User: The target is thioredoxin from Cytophagia, possibly just one domain of it.

Target sequence: MTPINTTPSTVLILFYQTVGIEQCAVFEQLKAQFSNQAKFIMVEVGHNPEVANSFEINTATLPTIVEINNGKETWRHMGAFETNDMIQHLAGFHGQDMMYA

Starting antibody Fv, numbered sequentially along each chain: VH: EVQLLESGGGVVQPGGSLRLSCAASGFTFSDDAMNWVRQAPGRGLEWVSAIDHILNVKYYADSVKGRFTISRDNSKNTLYLQMNSLRAEDTAVYYCAKSSDLSGISLPGYTIVYWGQGTLVTVSS VL: DIVMTQSPLSLPVTPGEPASISCRSSQSLQNWNGESFLDWYLQKPGQSPQLLIYLASKRFSGVPDRFSGSGSGTDFTLKISRVEAEDVGVYYCMQIIQYPRTFGQGTRLEIK

In silico complex, binder last:
């Protein structure tokens, strides 16, 4: 069964610090499961202050996940996140990205 | 096969302007970050500017900030570099360069994978 | 800005012999997962640069296995096990951990 091959219009961006591997590892697990539904991008804020500033990222609320759909921010989560909560969130986007026919 | 073809180079007086273009083919242009890298005659490589594919955030070397503007048109598969207030030290071959997400873990940790042939800009009085 | 320092700047080599090029960064290039964000390029005479090694040690597709990269953090090495005539050119390291991107000064490899 070949999935419908469309480029996802949804982007999830994890803003994080140099340390904090557990949250990065969770994000990478989500990428492995949902790469056909969204693009997953990780931004280390200390090395990328201009990107962090453009999203108004506050280092006190890291990690922060920002969701972009069609070039516009549609959702944001500040602070630690759990795999199951993110899975439920991503499952709600199934109709926005064609994954299977 | 990936192809990047720069154009728009030429001779210009100091203070003048040029617009470089880079026509891209052989990949999904909107999926990749794009770069300009220059090389002055007889000199090493200098990264000039980049624009990412997700956020359209634009980055510049300090030497060109405020004078150069990078942009992309995904409908035309074309990368641009608008160069204003040109100086003699801007004389170089300008390369269009495509990045790929080989790491998958950091913006802007994209590796430059493919380079165009370059276009020569000469700023002389 | 991260300063990238290569040595040597000029490297004459007898064909068939090994070559080694050093690259040092002024700051760590290591990310959260332990990978170092350093790439190596070769610019052959009259040509555009081409990617050799990415993420310090990974050989790009089509690059001969005589090229290898090693190192982590701030100290990196590109090795050529047996130099061939086609390897002549200028070798650059480049950090991709942050903007602005920065290159080393280049190492010119020449056949004796």
């Amino acid at each position: 069964m070949t999935p419908i091959n469309t480029t996802p219009s949804t982007v999830l961006i994890l803003f994080y610090q140099t340390v904090g591997i557990e949250q990065c590892a969770v994000f990478e697990q989500l990428k492995a499961q949902f790469s056909n539904q969204a693009k997953f991008i990780m931004v280390e804020v200390g090395h990328n202050p201009e990107v962090a500033n453009s999203f108004e990222i506050n280092t006190a609320t890291l990690p922060t996940i920002v969701e972009i759909n069609n070039g516009k921010e549609t959702w944001r989560h500040m602070g630690a996140f759990e795999t199951n909560d993110m899975i439920q969130h991503l499952a709600g986007f199934h109709g926005q990205d064609m994954m299977y026919a | 096969e990936v192809q990047l073809l720069e154009s728009g180079g030429g001779v210009v007086q100091p203070g003048g302007s040029l617009r470089l273009s880079c026509a891209a083919s052989g990949f999904t242009f909107s999926d990749d970050a794009m770069n300009w890298v220059r090389q002055a005659p007889g000199r090493g490589l200098e990264w000039v500017s980049a624009i990412d594919h997700i956020l359209n955030v634009k980055y510049y070397a300090d030497s060109v900030k405020g004078r150069f503007t990078i942009s992309r048109d995904n409908s035309k598969n074309t990368l641009y570099l608008q160069m204003n207030s040109l100086r003699a030290e801007d004389t170089a071959v300008y390369y269009c360069a495509k990045s790929s997400d080989l790491s998958g873990i950091s913006l802007p940790g994209y590796t430059i994978v493919y380079w165009g042939q370059g276009t020569l800009v000469t700023v002389s009085s | 800005d991260i300063v990238m320092t290569q040595s040597p700047l000029s490297l004459p080599v007898t064909p068939g012999e090994p070559a080694s090029i050093s690259c040092r960064s002024s700051q760590s290039l290591q990310n959260w997962n332990g990978e170092s964000f350093l790439d190596w390029y070769l610019q052959k005479p009259g040509q555009s640069p081409q990617l050799l090694i990415y993420l310090a040690s990974k050989r790009f597709s089509g690059v001969p296995d005589r090229f290898s990269g090693s190192g982590s953090g701030t100290d990196f090495t590109l090795k050529i096990s047996r130099v061939e005539a086609e390897d002549v050119g200028v070798y650059y390291c480049m950090q991709i951990i942050q903007y602005p991107r920065t290159f080393g000064q280049g190492t010119r490899l020449e056949i004796k």

Reply: All structures and outcomes here are computed predictions rather than measurements, so real binding may differ.

User: Would Q to L at position 98 of VL, in CDR-L3, be a gain or a loss for predicted binding?

Reply: A predicted loss. The mutation swaps a polar amide for a hydrophobic branch, but neither version has a reliable placement on the target, so contacts cannot explain the drop. The starting design remains the baseline.

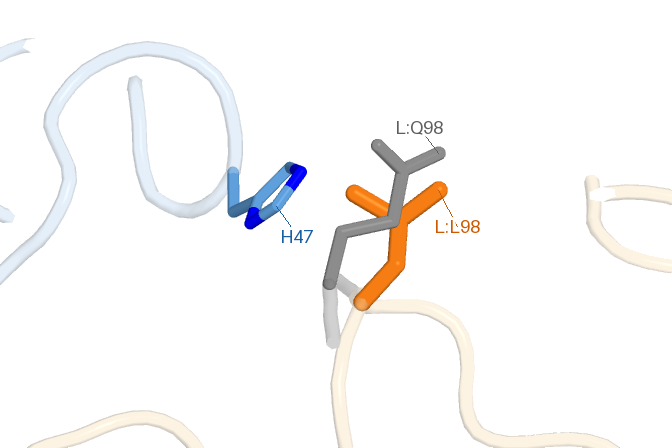
VL Q to L at position 98 near target H47, with the old side chain gray, the new one orange and target residues blue. Each close-up shows one of several predicted models, with close polar atoms joined by dashes; a bond that most other predictions lack is treated as absent in the text.

User: Is the modelled effect of I to V at position 54 of VH, in CDR-H2, positive, negative, or null?

Reply: Null, or nearly so, and the baseline stays. V keeps the branched, hydrophobic character with one carbon less. With both poses uncertain, the tie says little about what this position needs.

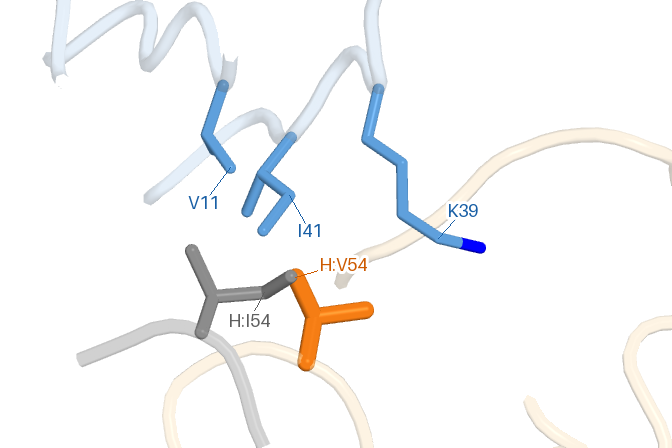
VH I to V at position 54, with target V11, K39 and I41.

User: Does S to R at position 106 of VH, in CDR-H3, cost us anything in predicted binding?

Reply: Yes, it is expected to weaken binding, so S stays. A small hydroxyl gives way to a long, positive side chain, but there is no dependable pose to show why that hurts.

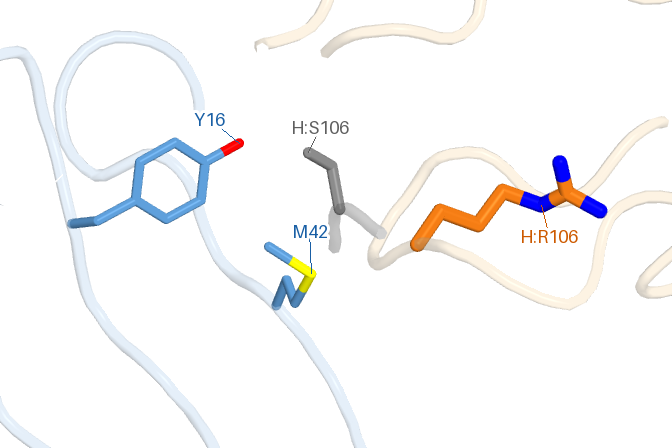
VH S to R at position 106, with target Y16 and M42.

User: In the same loop, would P to E at position 108 of VH be a gain or a loss?

Reply: Neither one, as predicted. Removing the proline ring frees the backbone, and E adds negative charge, yet the antibody still has no settled position. The mutation is not kept.

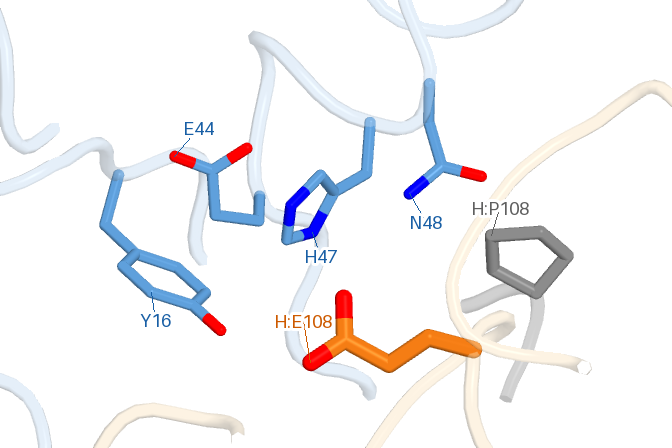
VH P to E at position 108, with target Y16, E44, H47 and N48.

User: Is the predicted effect of S to E at position 106 of VH positive, negative, or null?

Reply: Roughly null, leaving the baseline unchanged. This position may tolerate negative charge better than the positive charge of R, though that is a weak inference while the docking remains unresolved.

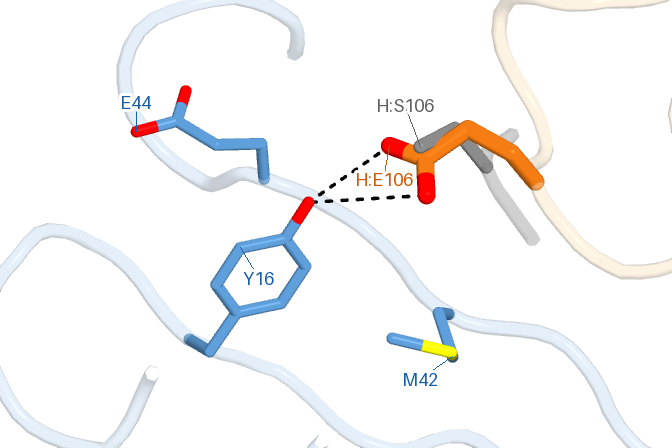
VH S to E at position 106, with target Y16, M42 and E44.

User: Does S to N at position 36 of VL, in CDR-L1, cost us anything?

Reply: No cost; predicted binding holds about level. One small polar residue replaces another, and no trustworthy interface appears with either. The baseline keeps S.

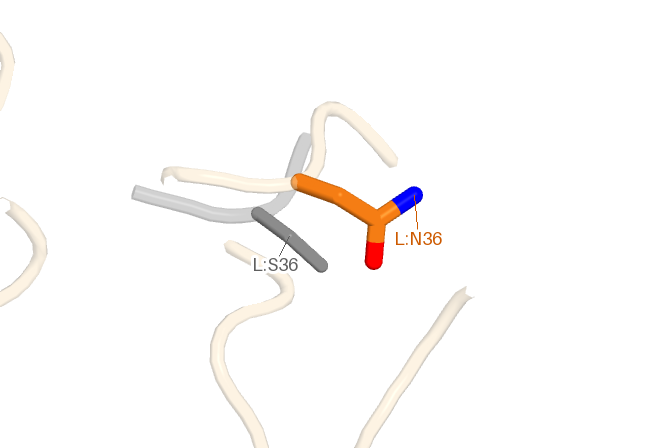
VL S to N at position 36, with no target residue near enough to draw.

User: Would L to R at position 107 of VH be a gain or a loss?

Reply: A loss in the model, so it is dropped. CDR-H3 trades a hydrophobic side chain for a charge that is costly to bury, but without a firm pose the cause stays open.

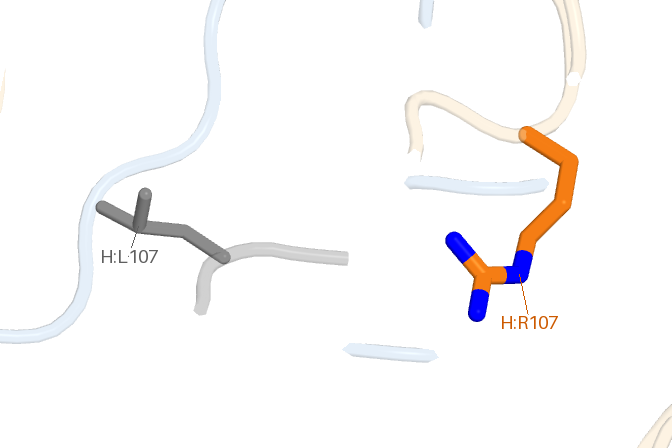
VH L to R at position 107, with the old binder laid onto the new pose and no target residue within drawing range.

User: Is the expected effect of D to L at position 101 of VH positive, negative, or null?

Reply: Negative, and D stays. This removes an acid from CDR-H3 in favor of a hydrocarbon of similar size. Neither version docks convincingly, so no particular contact can be blamed.

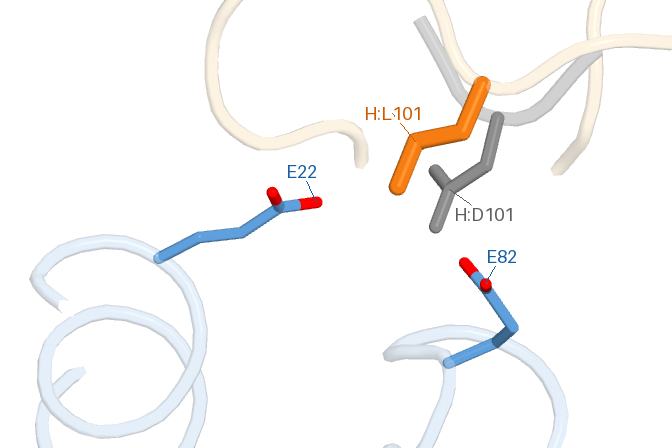
VH D to L at position 101, with target E22 and E82 and the old binder laid onto the new pose.

User: Does I to N at position 105 of VH cost us anything?

Reply: No, it gains predicted binding and becomes the baseline. A credible pose now appears. In CDR-H3, N105 hydrogen bonds to target E28 and K31 and rests against K31, while its backbone pairs with that of M42 on a target strand. An amide can both donate and accept hydrogen bonds, which probably suits these oppositely charged helix residues better than the hydrocarbon of I.

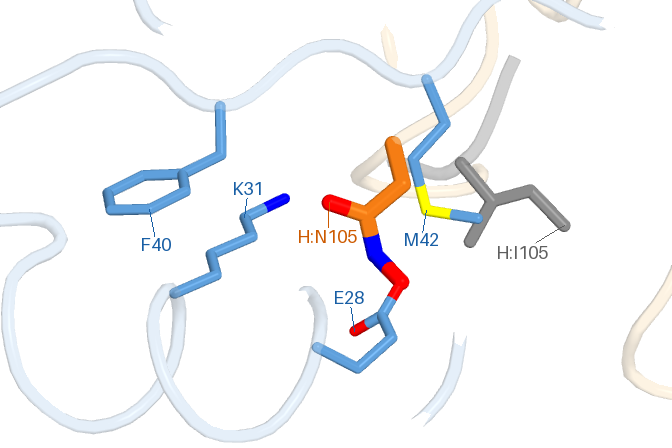
VH I to N at position 105, with target E28, K31, F40 and M42.

User: Take three VH mutations together: I to V at position 54, G to R at position 104 and N to R at position 105. Gain or loss?

Reply: A large predicted loss, and the baseline stands. The pose is no longer reliable. I54 had packed against target V11, K39 and I41, the G104 backbone had hydrogen bonded to K31, and N105 had engaged E28, K31 and M42. Two bulky positive residues beside target K31 could crowd and repel it, but the three effects cannot be separated.

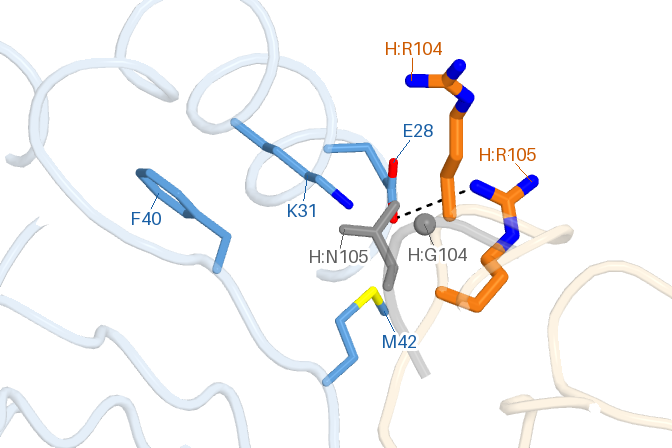
VH G to R at position 104 and N to R at position 105, with target E28, K31, F40 and M42.

User: Is the effect of V to W at position 57 of VH on predicted affinity positive, negative, or null?

Reply: Positive, making this candidate the baseline. In CDR-H2, V57 only grazes target V51, whereas W57 lies against I13 and V43 on the strands and V51 and F55 on a helix. The large ring seems to cover a hydrophobic patch that V hardly reaches. CDR-H3 also adjusts: S106 picks up target I41, while L107 gives up I41, V43 and a backbone hydrogen bond to M42.

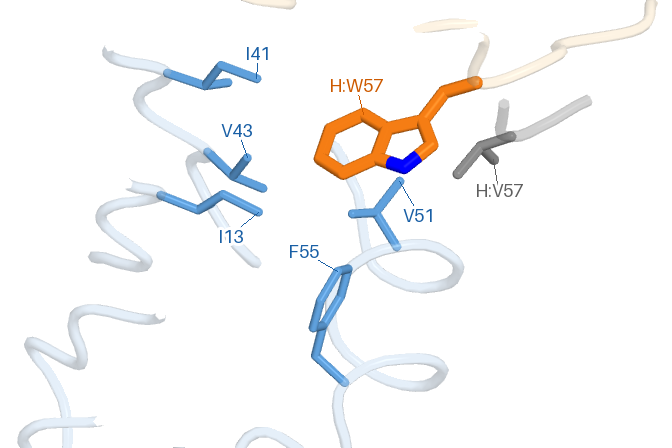
VH V to W at position 57, with target I13, I41, V43, V51 and F55.

User: Does pairing W to I at position 57 with S to F at position 106, both in VH, cost us anything?

Reply: Yes, modelled binding is weaker, so neither is kept. The pose moves, and I57 retains only target V51 from the patch W covered. F106 sits against target E44, where S106 had touched F40 and I41, and L107 recovers its earlier contacts. Reduced hydrophobic coverage and a ring against an acid are both plausible causes, and neither is tested alone.

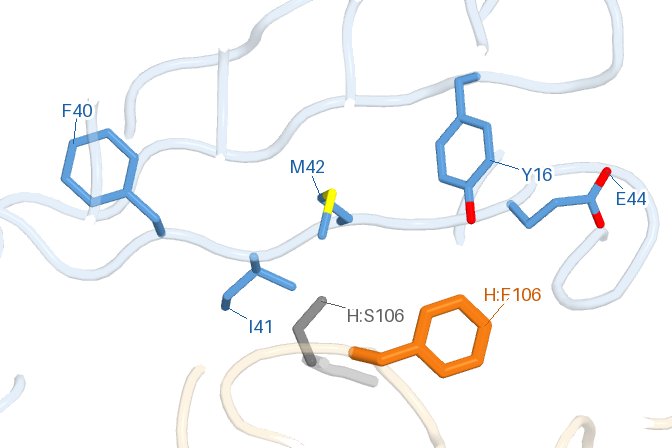
VH S to F at position 106, with target Y16, F40, I41, M42 and E44.

User: Would D to T at position 101 of VH, plus W to L at position 32 and I to K at position 97 of VL, be a gain or a loss?

Reply: A large loss in the prediction, with no dependable pose left, so all are discarded. In the baseline, VL W32 in CDR-L1 spreads across target Y16, I21, C24, A25, E28 and M42. VL I97 packs against target H47, and VH D101 just brushes K31. L probably cannot cover as much surface as W, but the other mutations also alter charge and may share the blame.

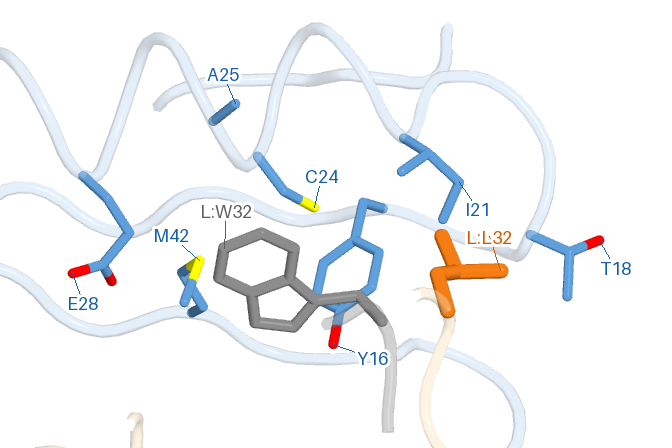
VL W to L at position 32, laid onto the earlier design's pose, with target Y16, T18, I21, C24, A25, E28 and M42.

User: Is the computed effect of I to Q at position 54 of VH positive, negative, or null?

Reply: Strongly negative, and I stays. I54 packs against target strand residues V11, K39 and I41, while with Q the antibody has no clear placement. This spot appears to need a hydrophobic side chain, since a polar amide would shed water for little return. The earlier tie with V fits that reading, although it came without a reliable pose.

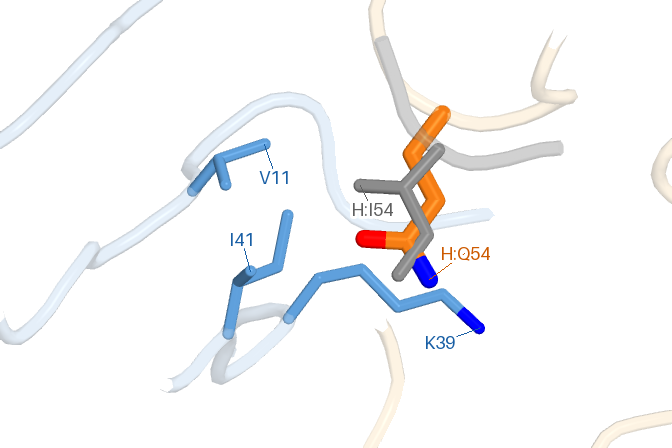
VH I to Q at position 54, with target V11, K39 and I41.

User: Does L to V at position 55 of VH cost us anything?

Reply: Yes, predicted binding drops, and the baseline keeps L. L55 reaches target V11, but V55 makes no consistent contact, and nearby W57 loses target V43. Both side chains are hydrophobic, so the likely problem is reach.

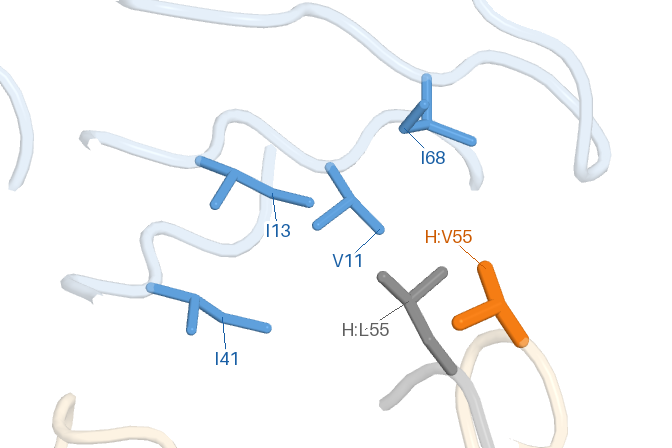
VH L to V at position 55, with target V11, I13, I41 and I68.

User: Would W to L at position 57 of VH, with Q to L at position 98 of VL, be a gain or a loss?

Reply: A predicted gain, and both enter the baseline. The antibody settles differently. VH L57 packs against target I41, V51 and F55, giving up I13 and V43, and VL L98 adds target E44 to the H47 contact that Q made. In VH, L55 gains target I68, Y59 gains N48 and K65 gains E50. VH S106 loses target I41, VL I97 loses H47, and VL N31 loses its hydrogen bond to Y16.

Position 57 evidently need not be aromatic, and L may reach the patch better than V or I, which branch nearer the backbone. Neither mutation can take sole credit, though. L98 alone was unfavorable in the starting design, so its effect may depend on context.

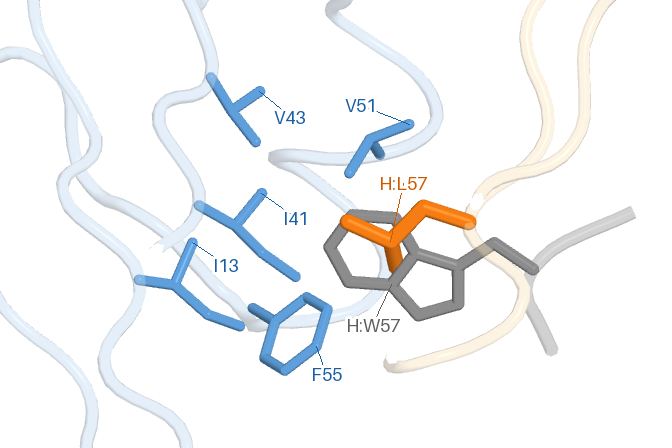
VH W to L at position 57, with target I13, I41, V43, V51 and F55.

User: Consider K to T at position 58 of VH, with S to N at position 36 and R to Y at position 101 of VL. Is the effect positive, negative, or null?

Reply: Positive in the model, and all three carry forward. VH position 58 only skims target V51 before and after, and neither VL position holds a lasting contact. Elsewhere, the VL Y99 backbone gains a hydrogen bond to target N48, and VH L57 loses V51. Direct contacts do not explain the gain. Loop positioning or the removal of two positive charges might contribute.

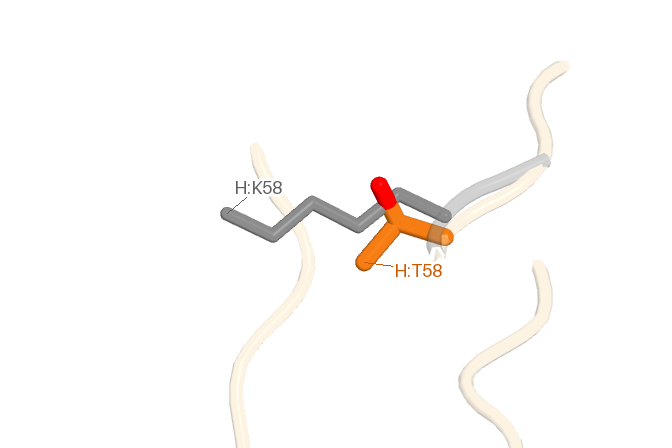
VH K to T at position 58, with no target residue close enough to show.

User: Does D to M at position 101 of VH cost us anything?

Reply: Yes, predicted binding falls sharply, so D stays. In this baseline D101 forms a salt bridge with target K31. Uncharged M cannot replace it, and the pose becomes uncertain. The acid seems to help anchor CDR-H3, consistent with the losses for L and for the candidate containing T.

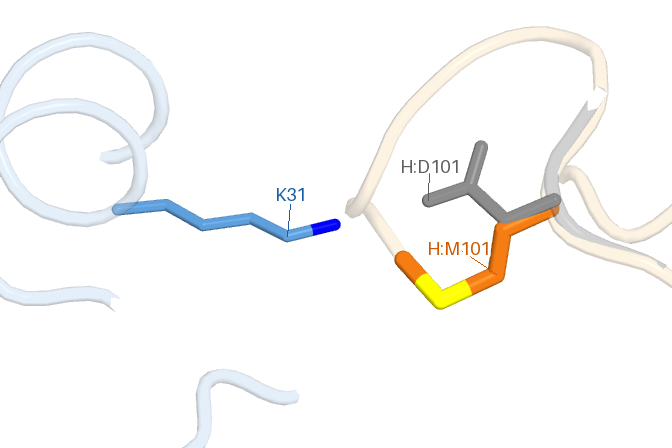
VH D to M at position 101, laid onto the earlier design's pose, with target K31.

User: Which design is best overall, and what does this target want from a binder?

Reply: The best carries VH L57, T58 and N105 with VL N36, L98 and Y101. It is predicted to bind far better than the start, with a confidently modelled interface.

Final sequence: VH: EVQLLESGGGVVQPGGSLRLSCAASGFTFSDDAMNWVRQAPGRGLEWVSAIDHILNLTYYADSVKGRFTISRDNSKNTLYLQMNSLRAEDTAVYYCAKSSDLSGNSLPGYTIVYWGQGTLVTVSS VL: DIVMTQSPLSLPVTPGEPASISCRSSQSLQNWNGENFLDWYLQKPGQSPQLLIYLASKRFSGVPDRFSGSGSGTDFTLKISRVEAEDVGVYYCMQIILYPYTFGQGTRLEIK

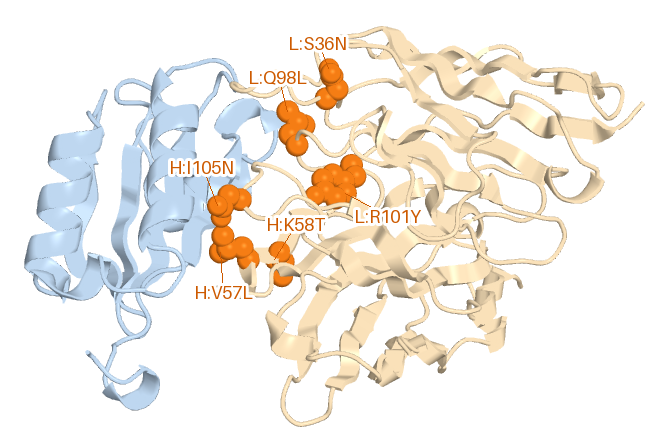
The whole final complex, with the target pale blue, the binder pale orange and side chains that differ from the start as orange spheres.

The predictions favor hydrophobic side chains with enough reach at VH positions 54, 55 and 57, which together cover target V11, I13, K39, I41, F55 and I68. Around the target helix bearing E28 and K31, they favor an acid at VH position 101 to pair with K31, alongside broad packing. VH L107 lies against target F27, E28, K31 and M42, and P108 against M42. VL W32 covers target V19, C24, A25, E28 and M42, and both it and VL N33 hydrogen bond to E28. Polar VH N105 first brings a credible pose, although it is not among the final contacts.

Further along the target, VL L98 packs against E44 and H47, the VL Y99 backbone hydrogen bonds to N48, VH Y59 meets N48 and V51, and framework VH K65 forms a salt bridge with E50. VL E35 sits near target E28, a possible repulsion left untested.

The predictions argue against Q at VH position 54, shortening VH L55, removing the charge of VH D101, and placing R in CDR-H3. Shrinking VL W32 also looks risky, though that evidence comes only from a combined candidate.